# Mutating a helical minibinder against a plant TLDc domain

The binder covered a patch of strands and adjoining loops on a TLDc domain-containing protein from Pentapetalae. This surface mixed leucines and aromatic rings with charged and polar side chains.

Target sequence, which may be a single domain of the protein: MPKLTDESLFLYAELYGFLQLALPNIVKGCEWGSTVKHGISLRTLIRKSGDLPGPCLLITGDMQGAIFGGLFESPLAPTAKQKYQGTNQTFVFTTIDGGPRLFRPKGANRYFYLCLNDLLAFGGGGNFALRLDGDLLNFNFVARRLSGTSGPCDTFENQCLAHNQEFELKNVELWGFTHSSQYTN

Starting minibinder, 64 residues long: SGLSKKEKLTIIRAAKPKYAGLLLKYRKKNAAGPTKENQAAEKAAKRILNRLIDLDIETDNEPD

A model of the two together, with the target as the first chain:
Amino acid sequence: MPKLTDESLFLYAELYGFLQLALPNIVKGCEWGSTVKHGISLRTLIRKSGDLPGPCLLITGDMQGAIFGGLFESPLAPTAKQKYQGTNQTFVFTTIDGGPRLFRPKGANRYFYLCLNDLLAFGGGGNFALRLDGDLLNFNFVARRLSGTSGPCDTFENQCLAHNQEFELKNVELWGFTHSSQYTN
Amino acid sequence: SGLSKKEKLTIIRAAKPKYAGLLLKYRKKNAAGPTKENQAAEKAAKRILNRLIDLDIETDNEPD
Repeated sequence: MPKLTDESLFLYAELYGFLQLALPNIVKGCEWGSTVKHGISLRTLIRKSGDLPGPCLLITGDMQGAIFGGLFESPLAPTAKQKYQGTNQTFVFTTIDGGPRLFRPKGANRYFYLCLNDLLAFGGGGNFALRLDGDLLNFNFVARRLSGTSGPCDTFENQCLAHNQEFELKNVELWGFTHSSQYTN
Repeated sequence: SGLSKKEKLTIIRAAKPKYAGLLLKYRKKNAAGPTKENQAAEKAAKRILNRLIDLDIETDNEPD
């Protein structure tokens, strides 16, 4: 039985079990809680990461039904110096080929994930495994779906995580891990 | 190669404002009244700007 304190657009029992086995040992068995539930700006996503201590799971999907994402360490801290962060515990995943697949760092580089004010990315060397960008120069304040890209990269030796290399995201979820008392409103 | 990391970054960073300006221009035009030509130009400017952003990141992270 999944231990979720919130509803998910993306998580189903098989995917939950798969991802739970992939998590760092320090959060295995914890309840999963989310503070991001709908289409939001990338800046809001980054700010909301501050509500989720420690390892944090990004879950999202394309408009064609693939579910994908990655693990990072919260809170996200955008840097002006374009410096990669993270450790070998970072991974990306996808469900595009009919079931969950996980891609861990292969040792080619240390390009685990990168956070800028208007970009969040996993991987490097060739493509980003997953790249989410904000709506650059949207001075009209019109809500737009986040867009992204995915392709094979040296970091994870992954396949494209989505149906197309360029896509719009269906929704975005951030999941943290703790005892249920920390996420009780 | 003919260009250093620093020379590559200088070229990339000089180009980014041009395509940011084009993206803004065509977004304003399309907000006022979209056309197929202006929507294509907006998409192209965004794609080029994103490629420059990505190239900046890749080049900046190259070993010295």

Every structure and outcome described here was computed, and nothing was measured.

The starting binder made most of its contacts through helix 2. There, Arg47 and Asp54 formed salt bridges with target Glu166 and Arg131, respectively, and Asn50 hydrogen-bonded to target Asp133. Ile53 lay against target Leu136, and Ile57 against target Leu114 and Phe128, while Asp56, Asp60 and Asn61 hydrogen-bonded to target Gln82. From helix 1, Leu23 and Arg27 reached the target stretch from Asp135 to Leu137. Each variant was made by mutating the best design so far and was compared with it.

## Arg47Ser

Arg47Ser, in helix 2, was predicted to weaken binding. The arginine had paired with target Glu166, whereas the serine kept no lasting contact. Binder Arg27 also lost its salt bridge to target Asp135, and binder Asn50 its hydrogen bond to target Asp133. In this pose, a long, positive side chain may have helped hold the binder in place. The starting design was kept.

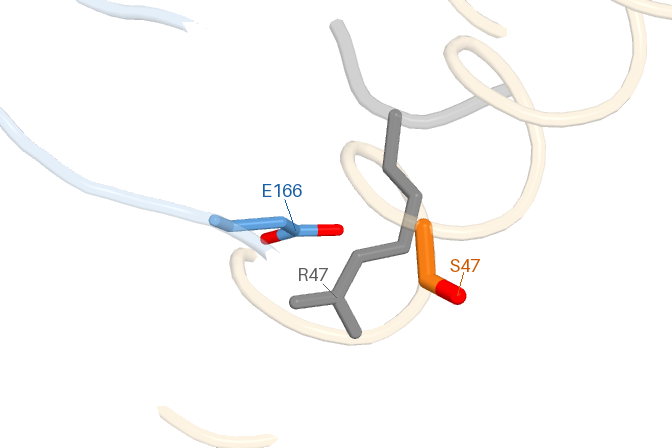
Arg47Ser is shown near target Glu166, with the old side chain in gray, the new one in orange and the target residue in blue. Throughout, dashed lines are the polar contacts of just the one model drawn; only those that persist from model to model count as bonds in the text.

## Arg27Glu

The helix 1 mutation Arg27Glu ranked worse than the starting design and was dropped. Arg27 had formed a salt bridge with target Asp135 and a hydrogen bond to the backbone of target Leu136, but the glutamate only grazed Leu136. A carboxylate can neither pair with an aspartate nor donate that hydrogen bond, which probably accounted for the decline.

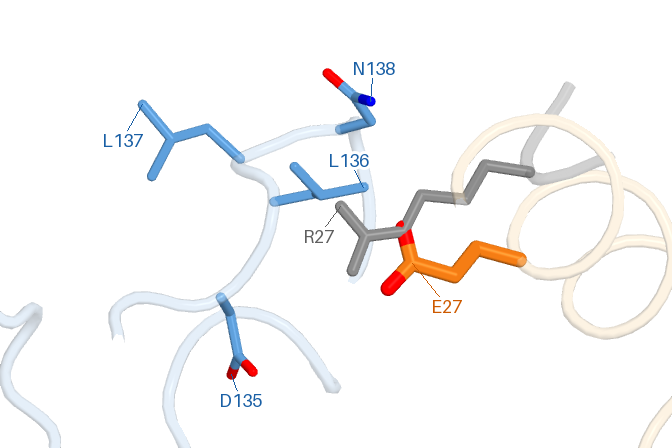
Arg27Glu is shown beside target Asp135, Leu136, Leu137 and Asn138.

## Ala14Lys + Ile57Val

Ala14Lys + Ile57Val was predicted to be tolerated, ranking about level with the starting design. Position 14, in helix 1, had no stable target contact with either side chain. In helix 2, Val57 retained the packing against target Leu114 and Phe128 and also met target Tyr84, suggesting that a smaller branched residue could serve there. The salt bridges of binder Arg27 and Arg47 disappeared, perhaps offset by new hydrogen bonds from binder Asn50 to target Arg131 and Glu166. Neither mutation was carried forward.

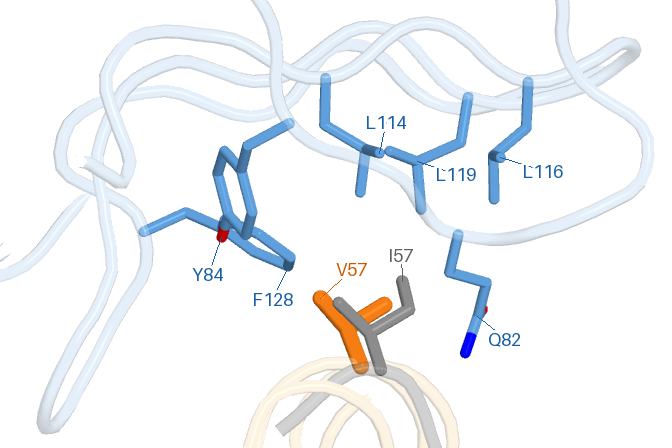
Ile57Val is shown among target Tyr84, Leu114, Leu116, Leu119 and Phe128.

## Leu23Glu + Glu42Asp

Together, Leu23Glu + Glu42Asp were predicted to diminish binding. Leu23 had rested on target Leu137, while Glu42, in helix 2, had only brushed target Arg144. The binder shifted, and Glu23 paired with target Arg131, but both new carboxylates lay near the negatively charged target Glu166. Binder Arg27 left its original partners for target Asp133, close to the positive target Arg131. Repulsion and lost packing may have outweighed the new salt bridges, although the two mutations were not separated. Both were discarded.

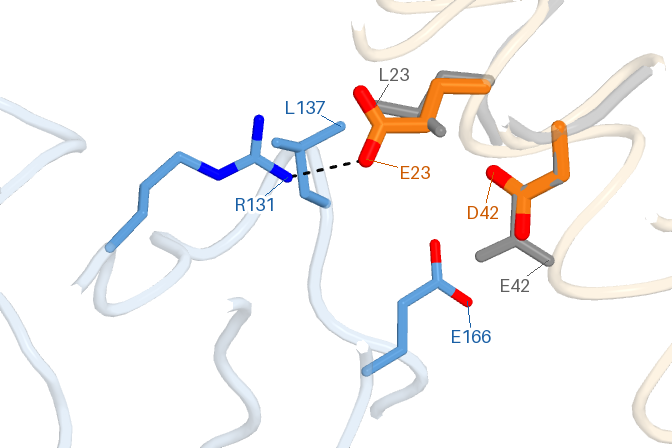
Leu23Glu + Glu42Asp is shown with target Arg131, Leu137 and Glu166, with the old binder superimposed on the new pose.

## Ile57Met

Ile57Met ranked far worse than the starting design. Isoleucine had packed against target Leu114 and Phe128, but the methionine variant could not be placed reliably on the target, so its contacts offered no explanation. Methionine is also nonpolar, but longer and more flexible, which suggested that shape mattered at this site. Ile57 was retained.

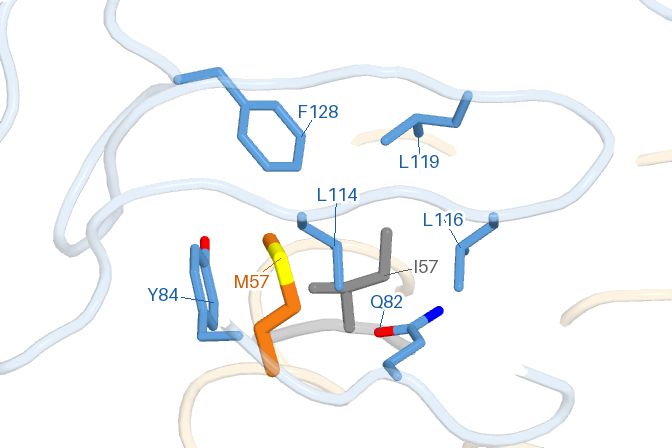
Ile57Met is shown with target Tyr84, Leu114, Leu119 and Phe128.

## Ile57Gln

Ile57Gln was predicted to be severely damaging and was set aside. It too gave no trustworthy pose. A polar amide would be expected to suit target Leu114 and Phe128 poorly. Taken with the valine and methionine results, this pointed to a preference for a compact, β-branched hydrophobic residue at binder position 57.

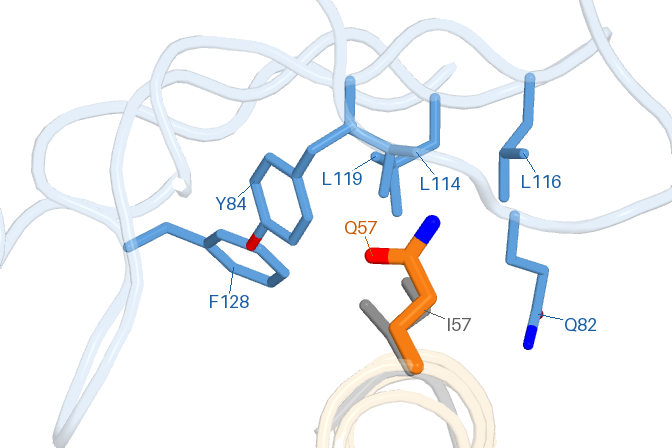
Ile57Gln, overlaid on the earlier design's pose, is shown with target Tyr84, Leu114, Leu119 and Phe128.

## Glu58Met

Glu58Met, in helix 2, was predicted to strengthen binding. The glutamate had scarcely reached target Gly125 and Gly126, whereas the methionine lay against target Gly126, Asn127 and Phe128. This glycine-rich loop offered no positive side chain to a carboxylate, and a flexible nonpolar residue probably fitted its backbone and aromatic ring better. The variant became the best design so far.

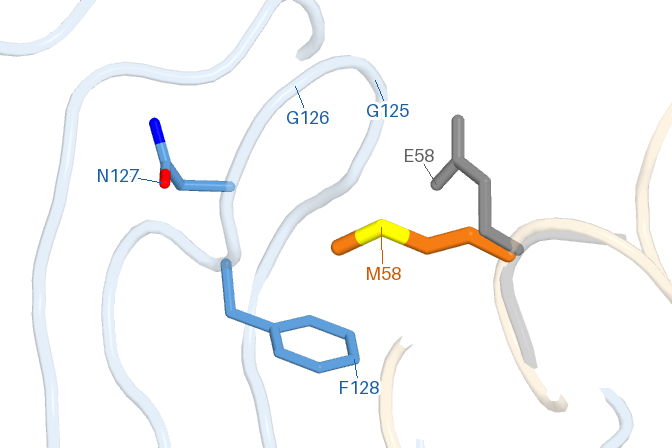
Glu58Met is shown beside target Gly125, Gly126, Asn127 and Phe128.

## Ala31Trp + Lys46Asp

With Ala31Trp + Lys46Asp added, the Glu58Met design was predicted to bind worse. Position 31, in helix 1, made no persistent contact before or after. Lys46, in helix 2, had formed a salt bridge with target Asp135, which the aspartate could not replace. Binder Asn50 also lost its contacts with target Arg131 and Asp133, while binder Leu24 and Arg27 gained packing on target Phe139. The broken charge pair was a plausible cause, though an effect of the tryptophan could not be excluded. Neither mutation was kept.

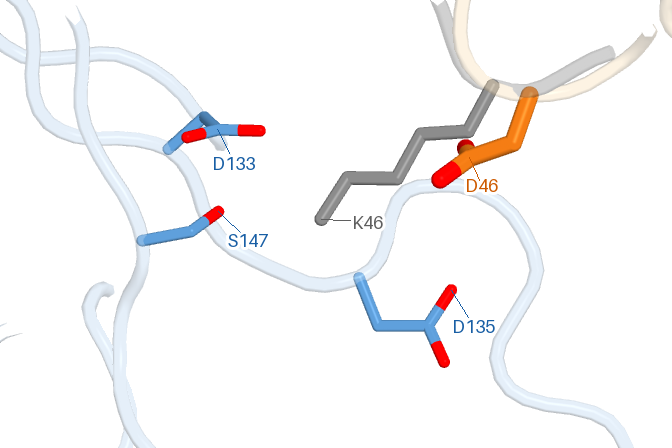
Lys46Asp is shown with target Asp133, Asp135 and Ser147.

## Asp54Tyr

Asp54Tyr, in helix 2, was predicted to boost binding. The aspartate had touched target Phe128 and paired with target Arg131. The tyrosine instead packed along target Gly126, Asn127 and Phe128 and hydrogen-bonded to the backbone of target Gly125 and Gly126. Glycines leave the backbone accessible, which likely suited a flat ring tipped with a hydroxyl.

The pose also shifted. Binder Asn50 moved toward target Thr149 and Glu166, giving up its bond to target Asp133, and binder Arg51 reached the backbone of target Gly126. Binder Arg47 lost its salt bridge with target Glu166. Asp54Tyr was carried forward with Glu58Met.

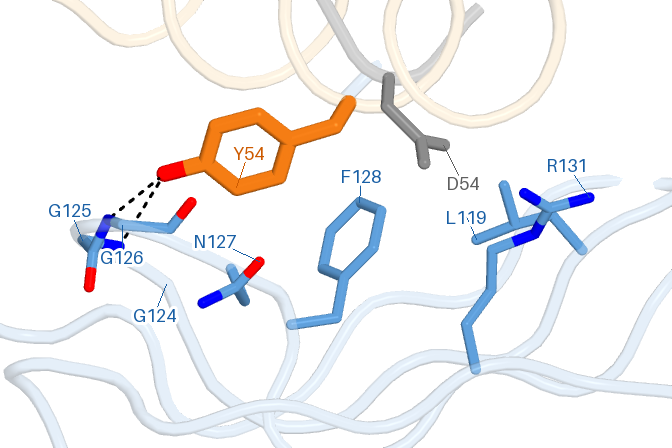
Asp54Tyr is shown with the target loop from Gly124 to Phe128, along with target Leu119 and Arg131.

## Arg47Leu + Tyr54Glu

Arg47Leu + Tyr54Glu ranked far worse than the best design so far and was rejected. Position 47 only skimmed target Glu166 with either side chain. Glu54 restored a salt bridge to target Arg131 and still touched target Phe128, but lacked the tyrosine's other loop contacts. Packing of binder Asn50 on target Thr149 and of binder Ile53 on target Arg131 was lost too. The contacts suggested that a charge pair was a poor substitute for the ring, although the leucine may have contributed.

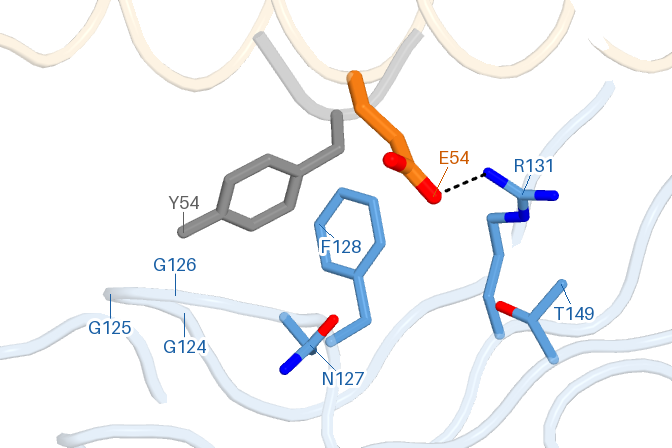
Tyr54Glu is shown with target Gly124 to Phe128, Arg131 and Thr149.

## Arg51Ser

Predicted binding weakened with Arg51Ser, in helix 2. The arginine had hydrogen-bonded to target Asn127 and the backbone of target Gly126, and the serine was apparently too short to reach either. Binder Asn50 and Ile53 again lost their packing, so Arg51 may also have steadied the helix against the target. It was left in place.

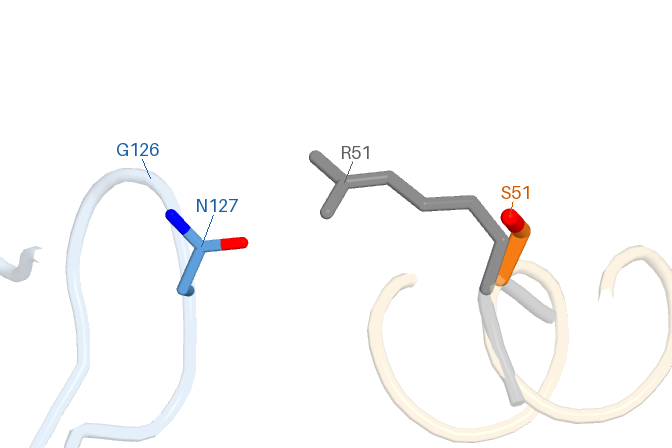
Arg51Ser is shown next to target Gly126 and Asn127.

## Leu49Phe

Leu49Phe, in helix 2, left the ranking essentially unchanged. The leucine had made only glancing contact with target Leu137, and the phenylalanine found no steady partner. The position seemed too peripheral for extra hydrophobic bulk to help, and the mutation was not adopted.

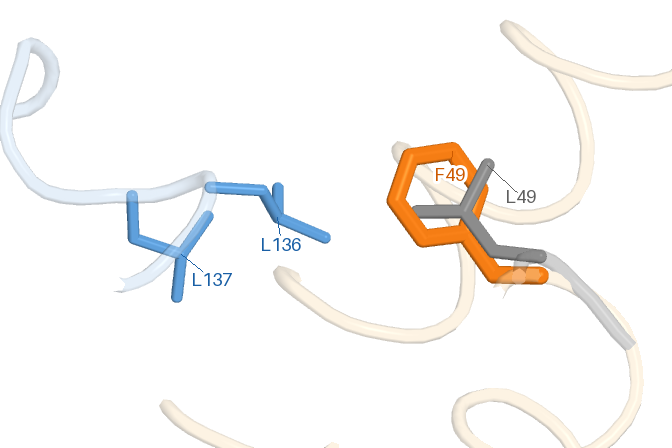
Leu49Phe is shown near target Leu136 and Leu137.

## Tyr54Phe + Met58Leu

Tyr54Phe + Met58Leu was predicted to diminish binding sharply. Phe54 preserved the ring packing but, lacking a hydroxyl, lost the hydrogen bonds to target Gly125 and Gly126. Met58, which in the shifted pose had lain against target Tyr84, Tyr111 and Gly124, gave way to a leucine with no stable contact. Binder Asn50 also disengaged from target Thr149 and Glu166. Both seemingly conservative mutations thus removed interactions, and the decline could not be assigned to either alone. The pair was dropped.

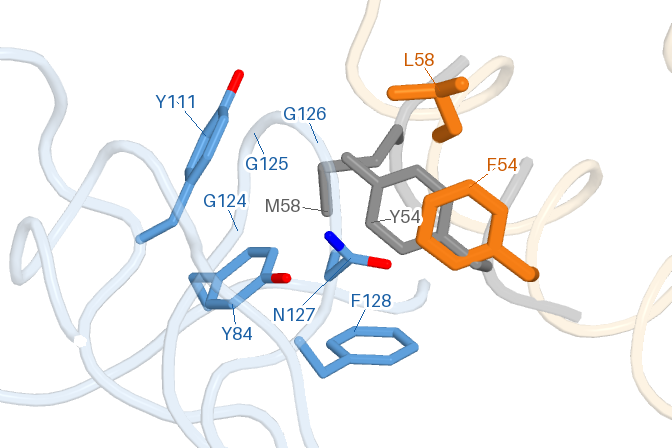
Tyr54Phe + Met58Leu is shown with target Tyr84, Tyr111 and Gly124 to Phe128.

## Asp56Glu + Met58Pro

The variant carrying Asp56Glu + Met58Pro was predicted to bind far worse. Asp56 had hydrogen-bonded to target Gln82, which the longer glutamate hardly touched. Pro58 lay against that glutamine in place of the methionine's partners. Binder Ile57 lost target Tyr84 and Leu119, and binder Asp60 lost its bond to target Gln82. Proline lacks the backbone NH that stabilizes a helix and may have distorted this part of helix 2, although its effect was not isolated. Neither mutation was retained.

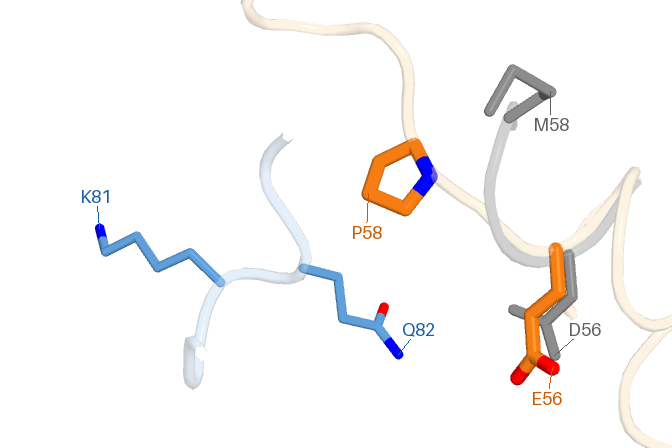
Asp56Glu + Met58Pro is shown with target Lys81 and Gln82, with the old binder superimposed on the new pose.

## Arg47Ser + Asn61Gln

Arg47Ser + Asn61Gln was predicted to be advantageous, and both mutations were kept. Arg47 had by now only marginal contact with target Glu166, whereas Ser47 hydrogen-bonded to it. Gln61 preserved the asparagine's bond to the backbone of target Gln82 and its packing on target Tyr84 and Tyr111, but its own backbone no longer bonded to Tyr111. Arg47Ser had ranked worse in the starting design, where it removed a salt bridge, so the shifted pose may have changed what that position needed. The share of each mutation remained unresolved.

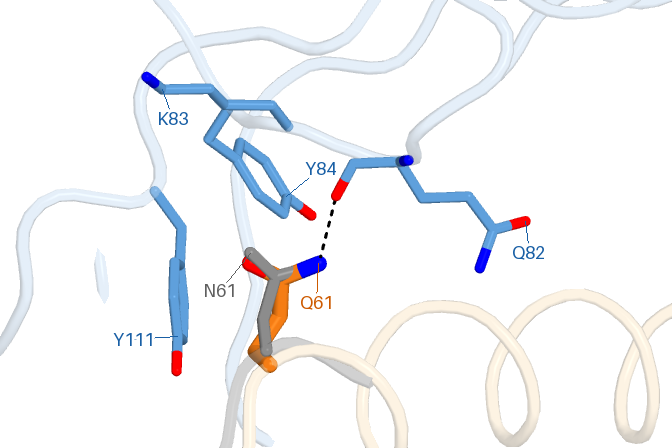
Asn61Gln is shown with target Gln82, Lys83, Tyr84 and Tyr111.

## Arg47Ser + Asp54Tyr + Glu58Met + Asn61Gln

The best design overall combined these four helix 2 mutations and ranked far better than the starting design.

Final sequence: SGLSKKEKLTIIRAAKPKYAGLLLKYRKKNAAGPTKENQAAEKAAKSILNRLIYLDIMTDQEPD

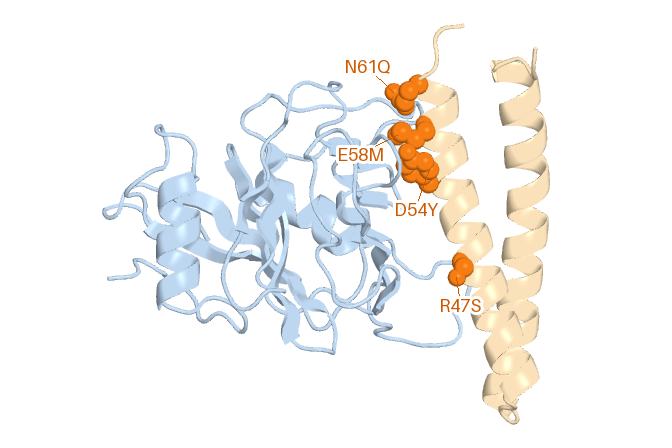
The final complex is shown with the target in pale blue, the binder in pale orange and the side chains that differ from the start as orange spheres.

The predictions favored an interface centered on binder positions 54, 57 and 58. At 57, they preferred isoleucine against target Tyr84, Leu114, Leu119 and Phe128, with valine apparently tolerated in the starting pose. At 54, they favored tyrosine, which both packed on and hydrogen-bonded to the target's glycine-rich loop, supported by a long donor such as arginine at 51. At 58, they favored a flexible, nonpolar methionine reaching target Tyr84 and Tyr111.

Around this core, the favored design placed polar residues at 47 and 50 for target Glu166, hydrogen-bonding residues at 56, 60 and 61 for target Gln82, leucine at 23 for target Leu137, and arginine at 27 for target Asp135. The predictions disfavored acidic residues near target Asp135 or Glu166, methionine or glutamine at 57, and serine at 51. On the evidence of paired mutations only, they also argued against glutamate or phenylalanine at 54 and leucine or proline at 58.